Substitutions in a minibinder against CheX

The target is the chemotaxis protein CheX from Pirellulaceae: MTIEQSVTHAIDASMRNTFRKMLASDANTIQTCSANQTMVCVEDDDDVISVTIQWSGKLAGSITLAINDNSARAWTNGLLGESEDLTEQDLIDAVQELANLVIGGAKSSLEDFDLTMSLPVVRRTDGRSLTAFATADCIDMRFKHGPIHVAVFTTLNECLLAID

The starting binder is: SRLERMQDIIIFRIKNAVETGNMAGVNIIKRAIMNAVKDFPGDPEAVPFLKEALEILEEYDSDHSEEFKELVEAIEELIEELEKLQ

Backbone model:
């Protein structure tokens, strides 16, 4: 299994576990794809929250989780039990937790790499800018759980992948 | 039960924050704790649940956000209030 395959598997498993535990969902209902998939998670005009967390260790990577406003609200309502008084800070906090759960869970299944996680960096952006961010050199993963659509873009540092 | 499930989910979320060293978004966890306590007033498991949460948070050994400090303080205040009522 290549390093990219290991990272892809770890993120996929972590996303499935996160939704299963947090939203009482059957893990088999989560659709996952890897790079170049046709599932649309964000439209060009969508308001997007993105969260970037860095991994460093025996491999290095930048992992960005991106979610549109409608999906962020659905996720946040799942966490809080259907609160209708969601503030912007509630959405940002909930998406940060989603990123931490997914990326932290993936890190835990990659123990051999001795990874450390950075603190998250949160950005508000739009789908158009997010599409420009996703390049052919990144691992592009798309997830769907009911009304919630999540994109995860991973860039691995090629120098560290070449092995010391 | 539904209460036990909510408590288990919250404990899982706290453990993940401690394990990763990442307390970003802790305010949503704080609100989930407040909702769990409010939804089941007088539950004899409320104080044990809050003490378990606090014990896990005390293992967190790094300089942290104001939100982390607010979470710890909120849990401590809830324990104190509930113990006075019992």
């Amino acid at each position: 299994m290549t390093i990219e395959q290991s990272v892809t598997h770890a993120i996929d498993a972590s996303m499935r576990n996160t939704f299963r535990k947090m939203l009482a969902s059957d893990a088999n209902t989560i659709q996952t794809c890897s790079a170049n998939q046709t599932m649309v998670c964000v439209e060009d005009d969508d308001d997007v929250i993105s969260v970037t967390i860095q991994w460093s260790g025996k491999l290095a990577g930048s992992i960005t989780l991106a979610i549109n406003d409608n999906s962020a609200r659905a996720w946040t309502n799942g966490l809080l039990g259907e609160s209708e008084d969601l503030t912007e800070q509630d959405l940002i906090d909930a998406v940060q937790e989603l990123a931490n759960l997914v990326i932290g869970g993936a890190k835990s299944s990659l123990e051999d790499f001795d990874l450390t996680m950075s603190l998250p960096v949160v950005r508000r952006t739009d789908g158009r800018s997010l599409t420009a961010f996703a390049t052919a050199d990144c691992i592009d993963m798309r997830f769907k759980h009911g009304p919630i659509h999540v994109a995860v873009f991973t860039t691995l540092n090629e120098c560290l992948l070449a092995i010391d | 039960s539904r209460l036990e499930r909510m408590q288990d989910i919250i404990i899982f979320r706290i453990k993940n924050a401690v394990e990763t060293g990442n307390m970003a978004g802790v305010n949503i966890i704080k609100r989930a704790i407040m909702n769990a306590v409010k939804d089941f007033p007088g539950d004899p498991e409320a104080v044990p649940f809050l003490k378990e949460a606090l014990e896990i948070l005390e293992e967190y050994d790094s300089d942290h956000s104001e939100e982390f400090k607010e979470l710890v303080e909120a849990i401590e205040e809830l324990i104190e209030e509930l113990e006075k009522l019992q």

Every structure and outcome here is a computed view of the interface, and none is a laboratory measurement.

Round 1. Computationally, the binder carrying proline in place of Thr20 binds less well than the incumbent, our starting design. In the binder's first helix, Thr20 hydrogen-bonds to the target's Asn100 and lies against its Met117. Proline only grazes the target's Leu119, and the binder's Asn22 loses its packing too. Proline has no hydroxyl and restricts the backbone, so it probably unsettles this end of the helix.

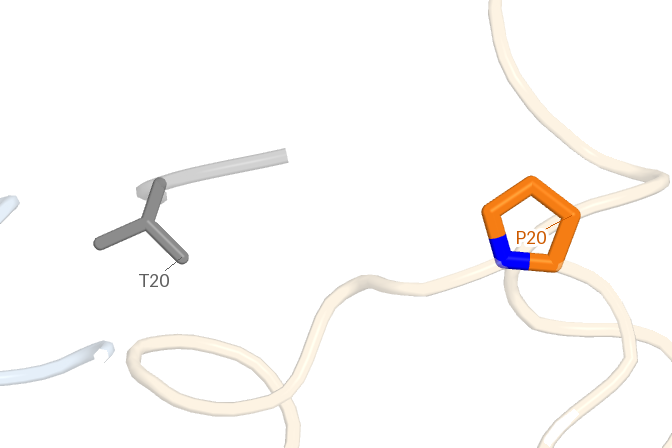
Proline in place of Thr20, with the old binder laid onto the new pose and no target residue near enough to draw; close-ups show old side chains in gray, new ones in orange and target residues in blue. Throughout, dashed lines are the polar contacts of just the one model drawn; the text goes by what most predictions agree on, which may be fewer bonds.

Round 2. With threonine in place of Ile9, predicted affinity matches the incumbent's. This first-helix position keeps its contact with the target's Met22, and threonine adds a hydrogen bond to the backbone of the target's Lys21. The new bond may simply offset the smaller hydrophobic surface. Ile9 stays.

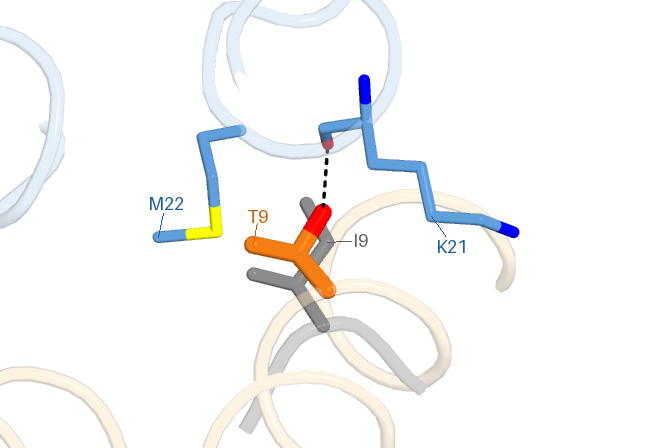
Threonine in place of Ile9, beside the target's Lys21 and Met22.

Round 3. Swap in tyrosine in place of Arg13, and the binder is predicted to bind much like the incumbent. Arginine reaches from the first helix to touch the target's Met22 and form a salt bridge with its Glu97. Tyrosine only rests against Glu97, so the bridge appears dispensable. We keep arginine.

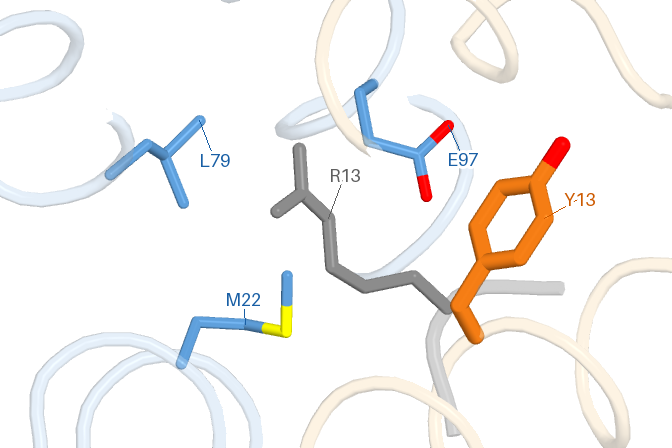
Tyrosine in place of Arg13, with the target's Met22, Leu79 and Glu97.

Round 4. The binder carrying glutamine in place of Arg13 is computed to bind comparably to the incumbent. Glutamine trades the salt bridge for a hydrogen bond to the target's Glu97, keeps its Met22 contact and adds its Leu101. A neutral amide seems to serve as well as a charge, but the incumbent stands.

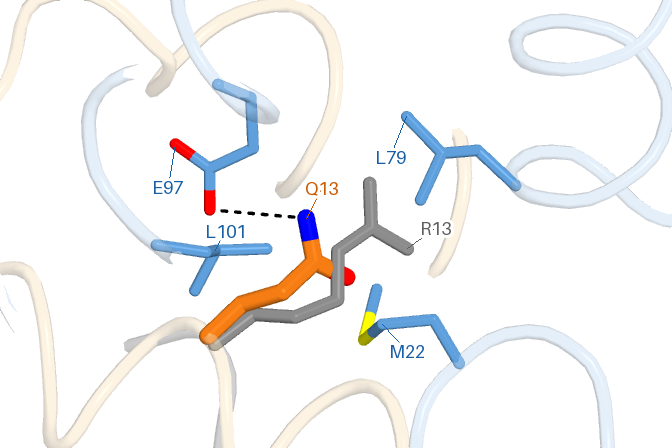
Glutamine in place of Arg13, with the target's Met22, Leu79, Glu97 and Leu101.

Round 5. With lysine in place of Arg13, glutamine in place of Ile28 and lysine in place of Arg31, predicted affinity falls sharply. No reliable complex emerges, so we can read only the old contacts. In the second helix, Ile28 nestles among the target's Leu79, Leu80, Asp90, Asp93 and Ala94, while Arg31 lies on its Leu80 and pairs with its Asp90. A polar amide plausibly suits those leucines poorly, though we cannot separate the three substitutions.

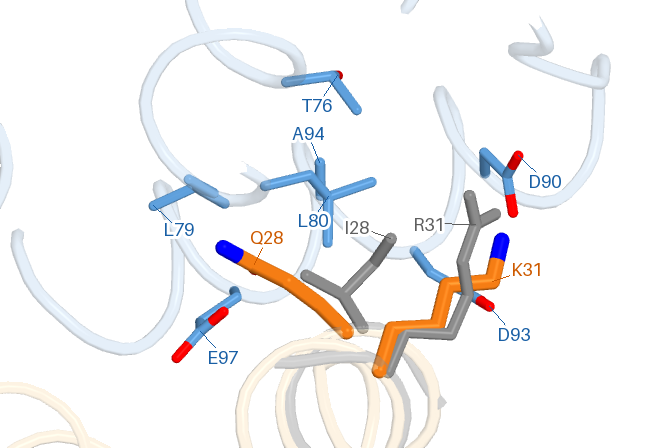
Glutamine in place of Ile28 and lysine in place of Arg31, laid onto the earlier design's pose near the target's Leu79, Leu80 and Asp90.

Round 6. Put serine in place of Asn27, and modelled binding stays about level with the incumbent's. This second-helix asparagine only brushes the target's Asp93, whereas serine hydrogen-bonds to it. Such a bond probably competes with water and earns little. Asn27 remains.

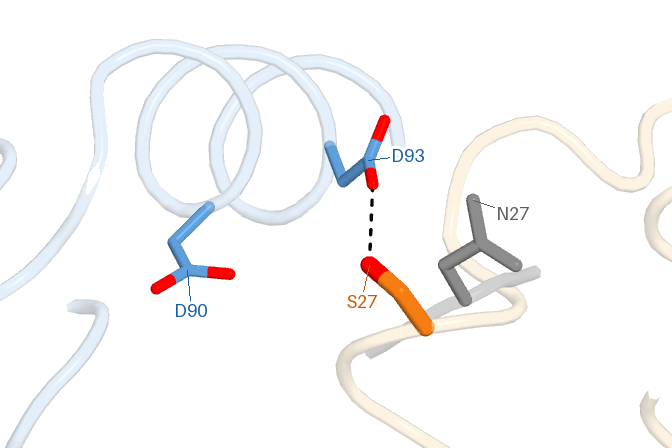
Serine in place of Asn27, near the target's Asp90 and Asp93.

Round 7. Computationally, the binder carrying aspartate in place of Phe12, methionine in place of Ala24 and glutamate in place of Arg31 binds far worse than the incumbent. Its placement on the target is uncertain. Phe12 had covered the target's Lys21, Met22 and Leu101, and the binder's Ala24 had skimmed its Gln96. We have put a charge where a ring met hydrophobic surface, and an acid where arginine met the target's Asp90. Either could hurt, as could the bulkier methionine.

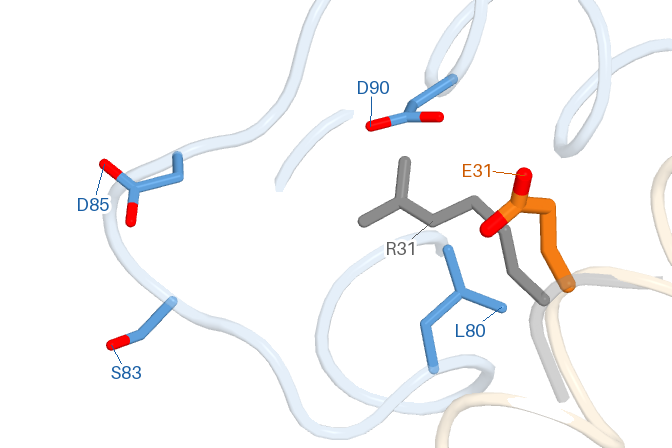
Glutamate in place of Arg31, with the target's Leu80, Ser83, Asp85 and Asp90.

Round 8. For isoleucine in place of Arg5, predicted affinity is about the same as the incumbent's. Early in the first helix, arginine leans on the target's Ala24. Isoleucine makes no lasting contact, which suggests that this touch contributes little.

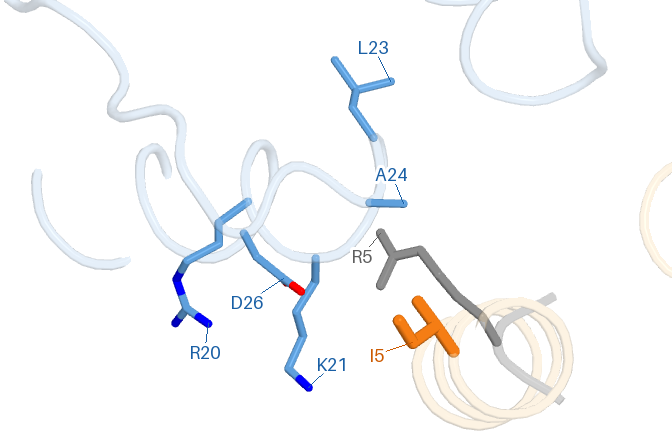
Isoleucine in place of Arg5, near the target's Arg20, Lys21 and Ala24.

Round 9. Swap in glutamine in place of Arg5, and again we expect binding just like the incumbent's. The contact with the target's Ala24 disappears here too. With hydrophobic and polar replacements both tolerated, the position looks permissive, and Arg5 stays.

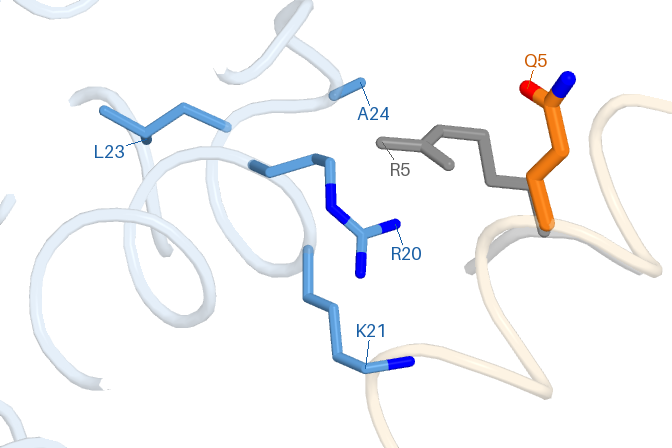
Glutamine in place of Arg5, near the target's Lys21, Leu23 and Ala24.

Round 10. The binder carrying phenylalanine in place of Arg13, alanine in place of Glu19 and arginine in place of Ile29 is computed to bind much less well than the incumbent. Phenylalanine touches the target's Met22 and Glu97, and alanine gives up a faint contact with its Ser108. In the second helix, Arg29 forms a salt bridge with Glu97, where isoleucine had only packed. Meanwhile, the binder's Ile28 slips off the target's Leu79 and Asp90. That loss may outweigh the new bridge, but no single substitution can be blamed.

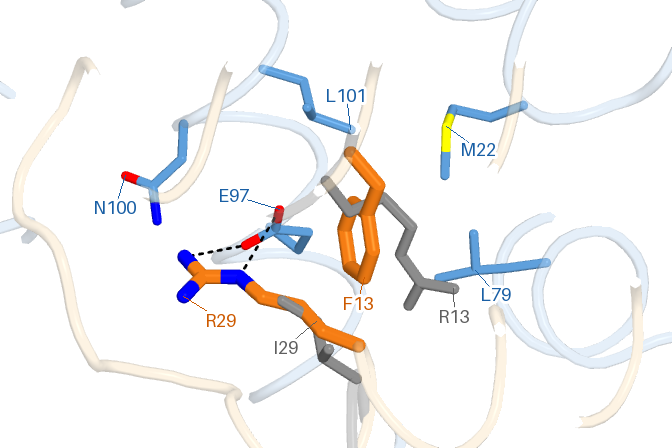
Phenylalanine in place of Arg13 and arginine in place of Ile29, with the target's Met22, Glu97 and Leu101.

Round 11. With isoleucine in place of Val37, predicted affinity rises, and we have a new incumbent. Neither residue at this second-helix position makes steady contact with the target, so the contacts do not explain the gain. The extra carbon might improve packing within the binder.

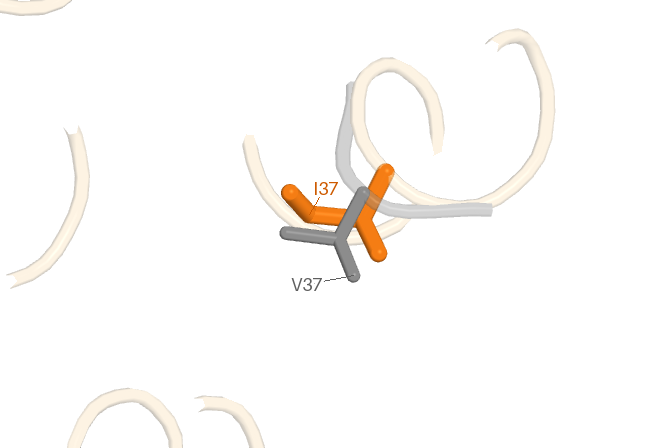
Isoleucine in place of Val37, with no target residue close enough to draw.

Round 12. Bring in tyrosine in place of Gly21, tyrosine in place of Ile28 and glutamate in place of Ala32, and the binder ends up far weaker in prediction, without a trustworthy pose. Gly21, in the loop between the first two helices, had grazed the target's Leu119, and Ala32 its Leu79 and Leu80. All three replacements are larger. Crowding is a reasonable guess, as is the cost of a charge beside those leucines.

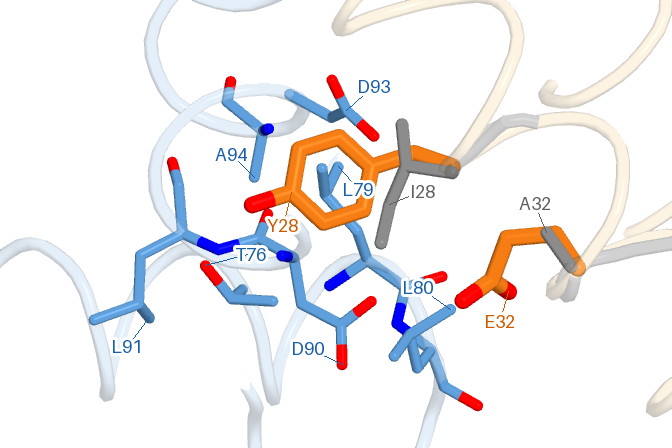
Tyrosine in place of Ile28 and glutamate in place of Ala32, laid onto the earlier design's pose near the target's Leu79, Leu80 and Ala94.

Round 13. Computationally, the binder carrying arginine in place of Ala17, lysine in place of Asn22 and valine in place of Ile28 compares very unfavorably with the incumbent. Again, the complex is too uncertain to read. Ala17 had sat just within reach of the target's Asn100, and the loop residue Asn22 against its Asn100 and Pro120. Long, charged side chains may fit badly there, and valine may underfill the space isoleucine held, but these effects are entangled.

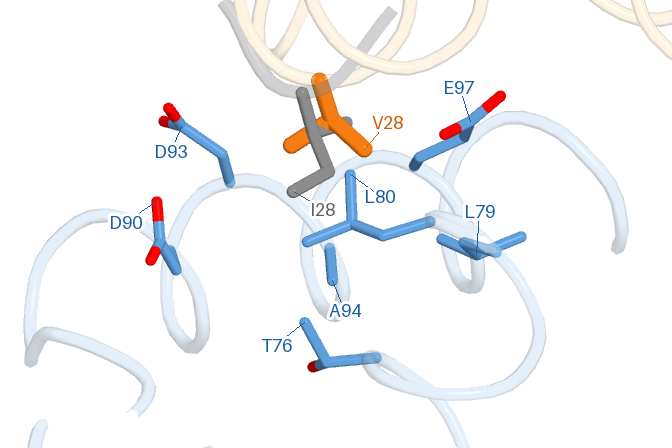
Valine in place of Ile28, among the target's Leu79, Leu80, Asp93 and Ala94.

Round 14. For serine in place of Ala24, predicted affinity increases, and this becomes the incumbent. At the start of the second helix, serine settles against the target's Gln96, which alanine had only skimmed. Farther away, the binder's Arg2 and Asn35 reach the target's Glu82, while Ile28 loses the target's Asp93 and Ala94. A small polar residue seems to suit this spot, perhaps by shifting how the whole binder sits.

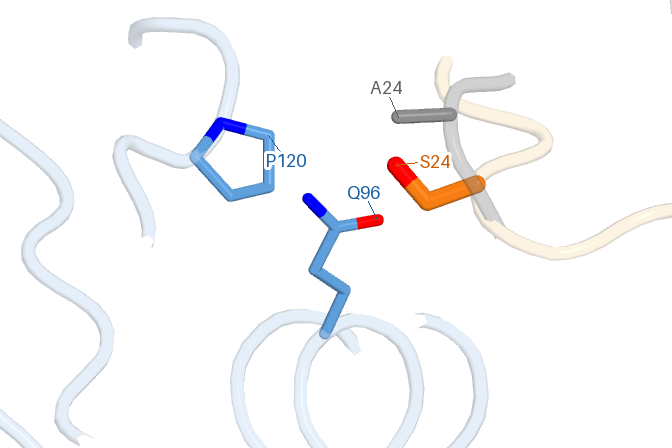
Serine in place of Ala24, beside the target's Gln96 and Pro120.

Round 15. Swap in glycine in place of Ile9, methionine in place of Asn22 and serine in place of Gly25, and we get a stronger predicted binder, so all three carry forward. Glycine gives up packing on the target's Met22. The binder's new methionine spreads across the target's Asn100, Met117 and Leu119, a largely hydrophobic surface that should suit it. Its new serine meets the target's Asp93 and hydrogen-bonds to its Glu97, where glycine offered almost nothing. These gains plausibly outweigh the losses, which include Thr20's bond to the target's Asn100, but the credit belongs to the set.

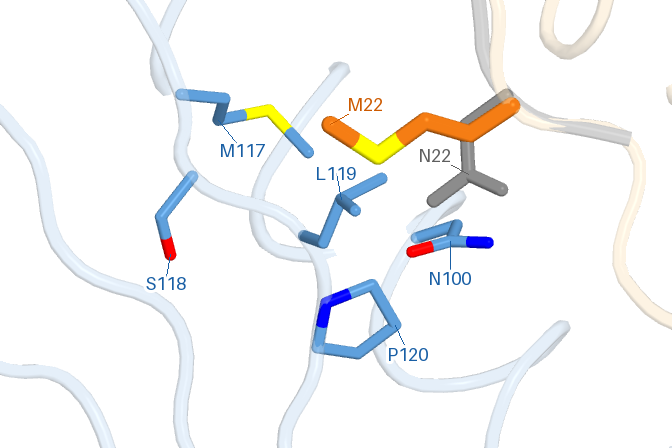
Methionine in place of Asn22, with the target's Asn100, Met117, Leu119 and Pro120.

Round 16. The binder carrying glutamine in place of Glu19 is computed to bind less well than the incumbent. Glutamine turns a faint first-helix contact with the target's Ser108 into a hydrogen bond. However, the binder's Met22 loses the target's Leu119, and its Ser24 loses the target's Gln96 and Glu97. The new bond apparently comes at the neighbors' expense, and Glu19 stays.

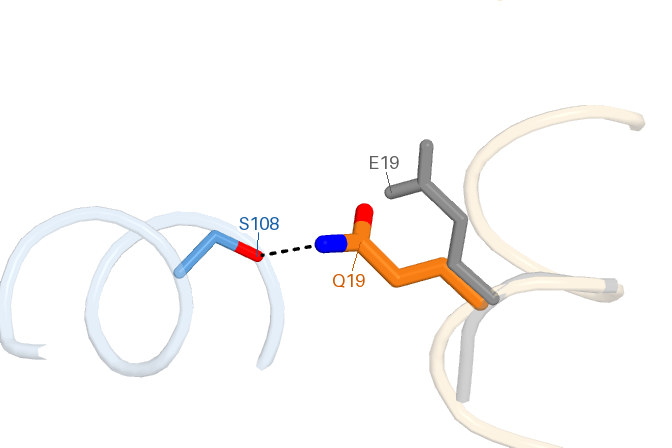
Glutamine in place of Glu19, beside the target's Ser108.

Round 17. With glycine in place of Asp8, glutamine in place of Arg13 and arginine in place of Asp63, predicted affinity increases, giving a new incumbent. Arg13 had been contacting the target's Leu79 and Glu97. Glutamine hydrogen-bonds to Glu97 and packs against the target's Met22 and Leu101, while the binder's Met6 gains the target's Leu80 and Gly81. Positions 8 and 63 make no steady contact before or after, though removing acids could help near an acidic target surface. Glutamine alone made little difference in round 4, on an earlier design, so we cannot credit it alone.

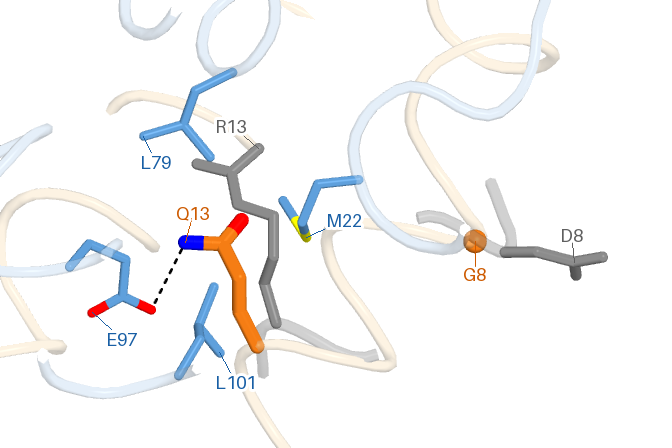
Glutamine in place of Arg13 and glycine in place of Asp8, with the target's Met22, Glu97 and Leu101.

Round 18. Put phenylalanine in place of Asn16, and the binder is predicted to be far weaker than the incumbent. In the first helix, asparagine hydrogen-bonds to the backbone of the target's Asn100 and touches its Leu101. The ring contacts both, plus the target's Gly104, but cannot make that bond. The binder's Phe12 also loses the target's Thr18 and Leu101, suggesting that the added bulk pushes a useful neighbor away.

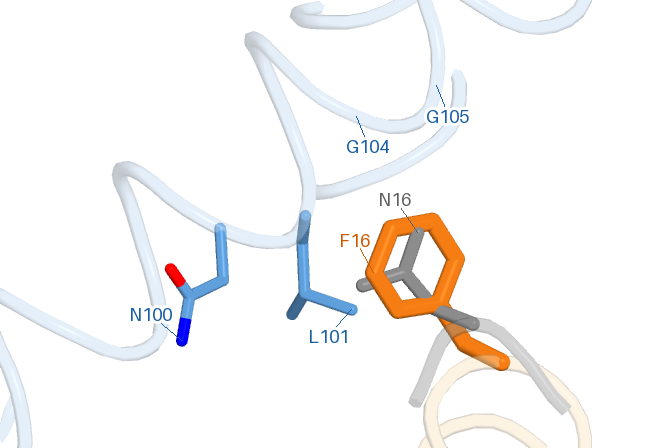
Phenylalanine in place of Asn16, with the target's Asn100, Leu101, Gly104 and Gly105.

The best design is therefore the incumbent from round 17, with a confidently modelled interface and far better predicted binding than the start. It carries Gly8, Gly9, Gln13, Met22, Ser24, Ser25, Ile37 and Arg63.

Its sequence is: SRLERMQGGIIFQIKNAVETGMMSSVNIIKRAIMNAIKDFPGDPEAVPFLKEALEILEEYDSRHSEEFKELVEAIEELIEELEKLQ

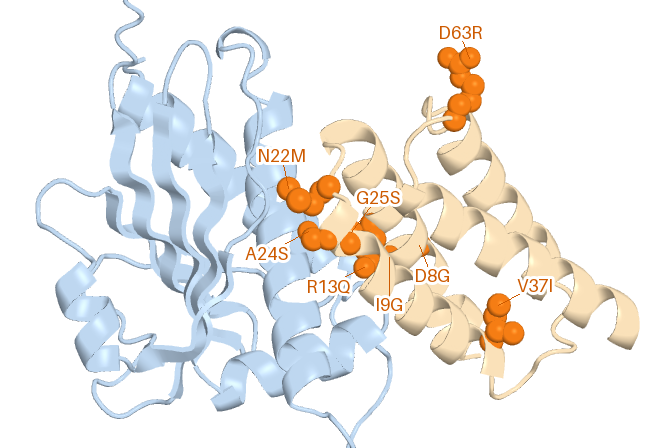
The final complex, with the target in pale blue, the binder in pale orange and side chains that differ from the start as orange spheres.

So what does this target want? The predictions favor hydrophobic side chains on three patches: the binder's Phe12 on the target's Met22 and Leu101, its Ile28 on the target's Leu79, Leu80 and Ala94, and its Met22 on the target's Met117, Leu119 and Pro120. None of these positions was varied alone, so their individual importance is inferred.

Between the patches, the predictions favor compact polar residues. The binder's Asn16, Ser24 and Ser25 hydrogen-bond to the target's Asn100, and its Gln13 and Ser25 to the target's Glu97. At the acidic edge, the binder's Arg31 and Lys38 pair with the target's Asp90 and Glu82. Positions 5 and 13 tolerate several chemistries.

The predictions disfavor proline at binder position 20, phenylalanine at 16 and glutamine at 19, along with every tested combination that replaces Phe12, Ile28 or Arg31. Avoid buying a new hydrogen bond or salt bridge at the cost of the packing around it.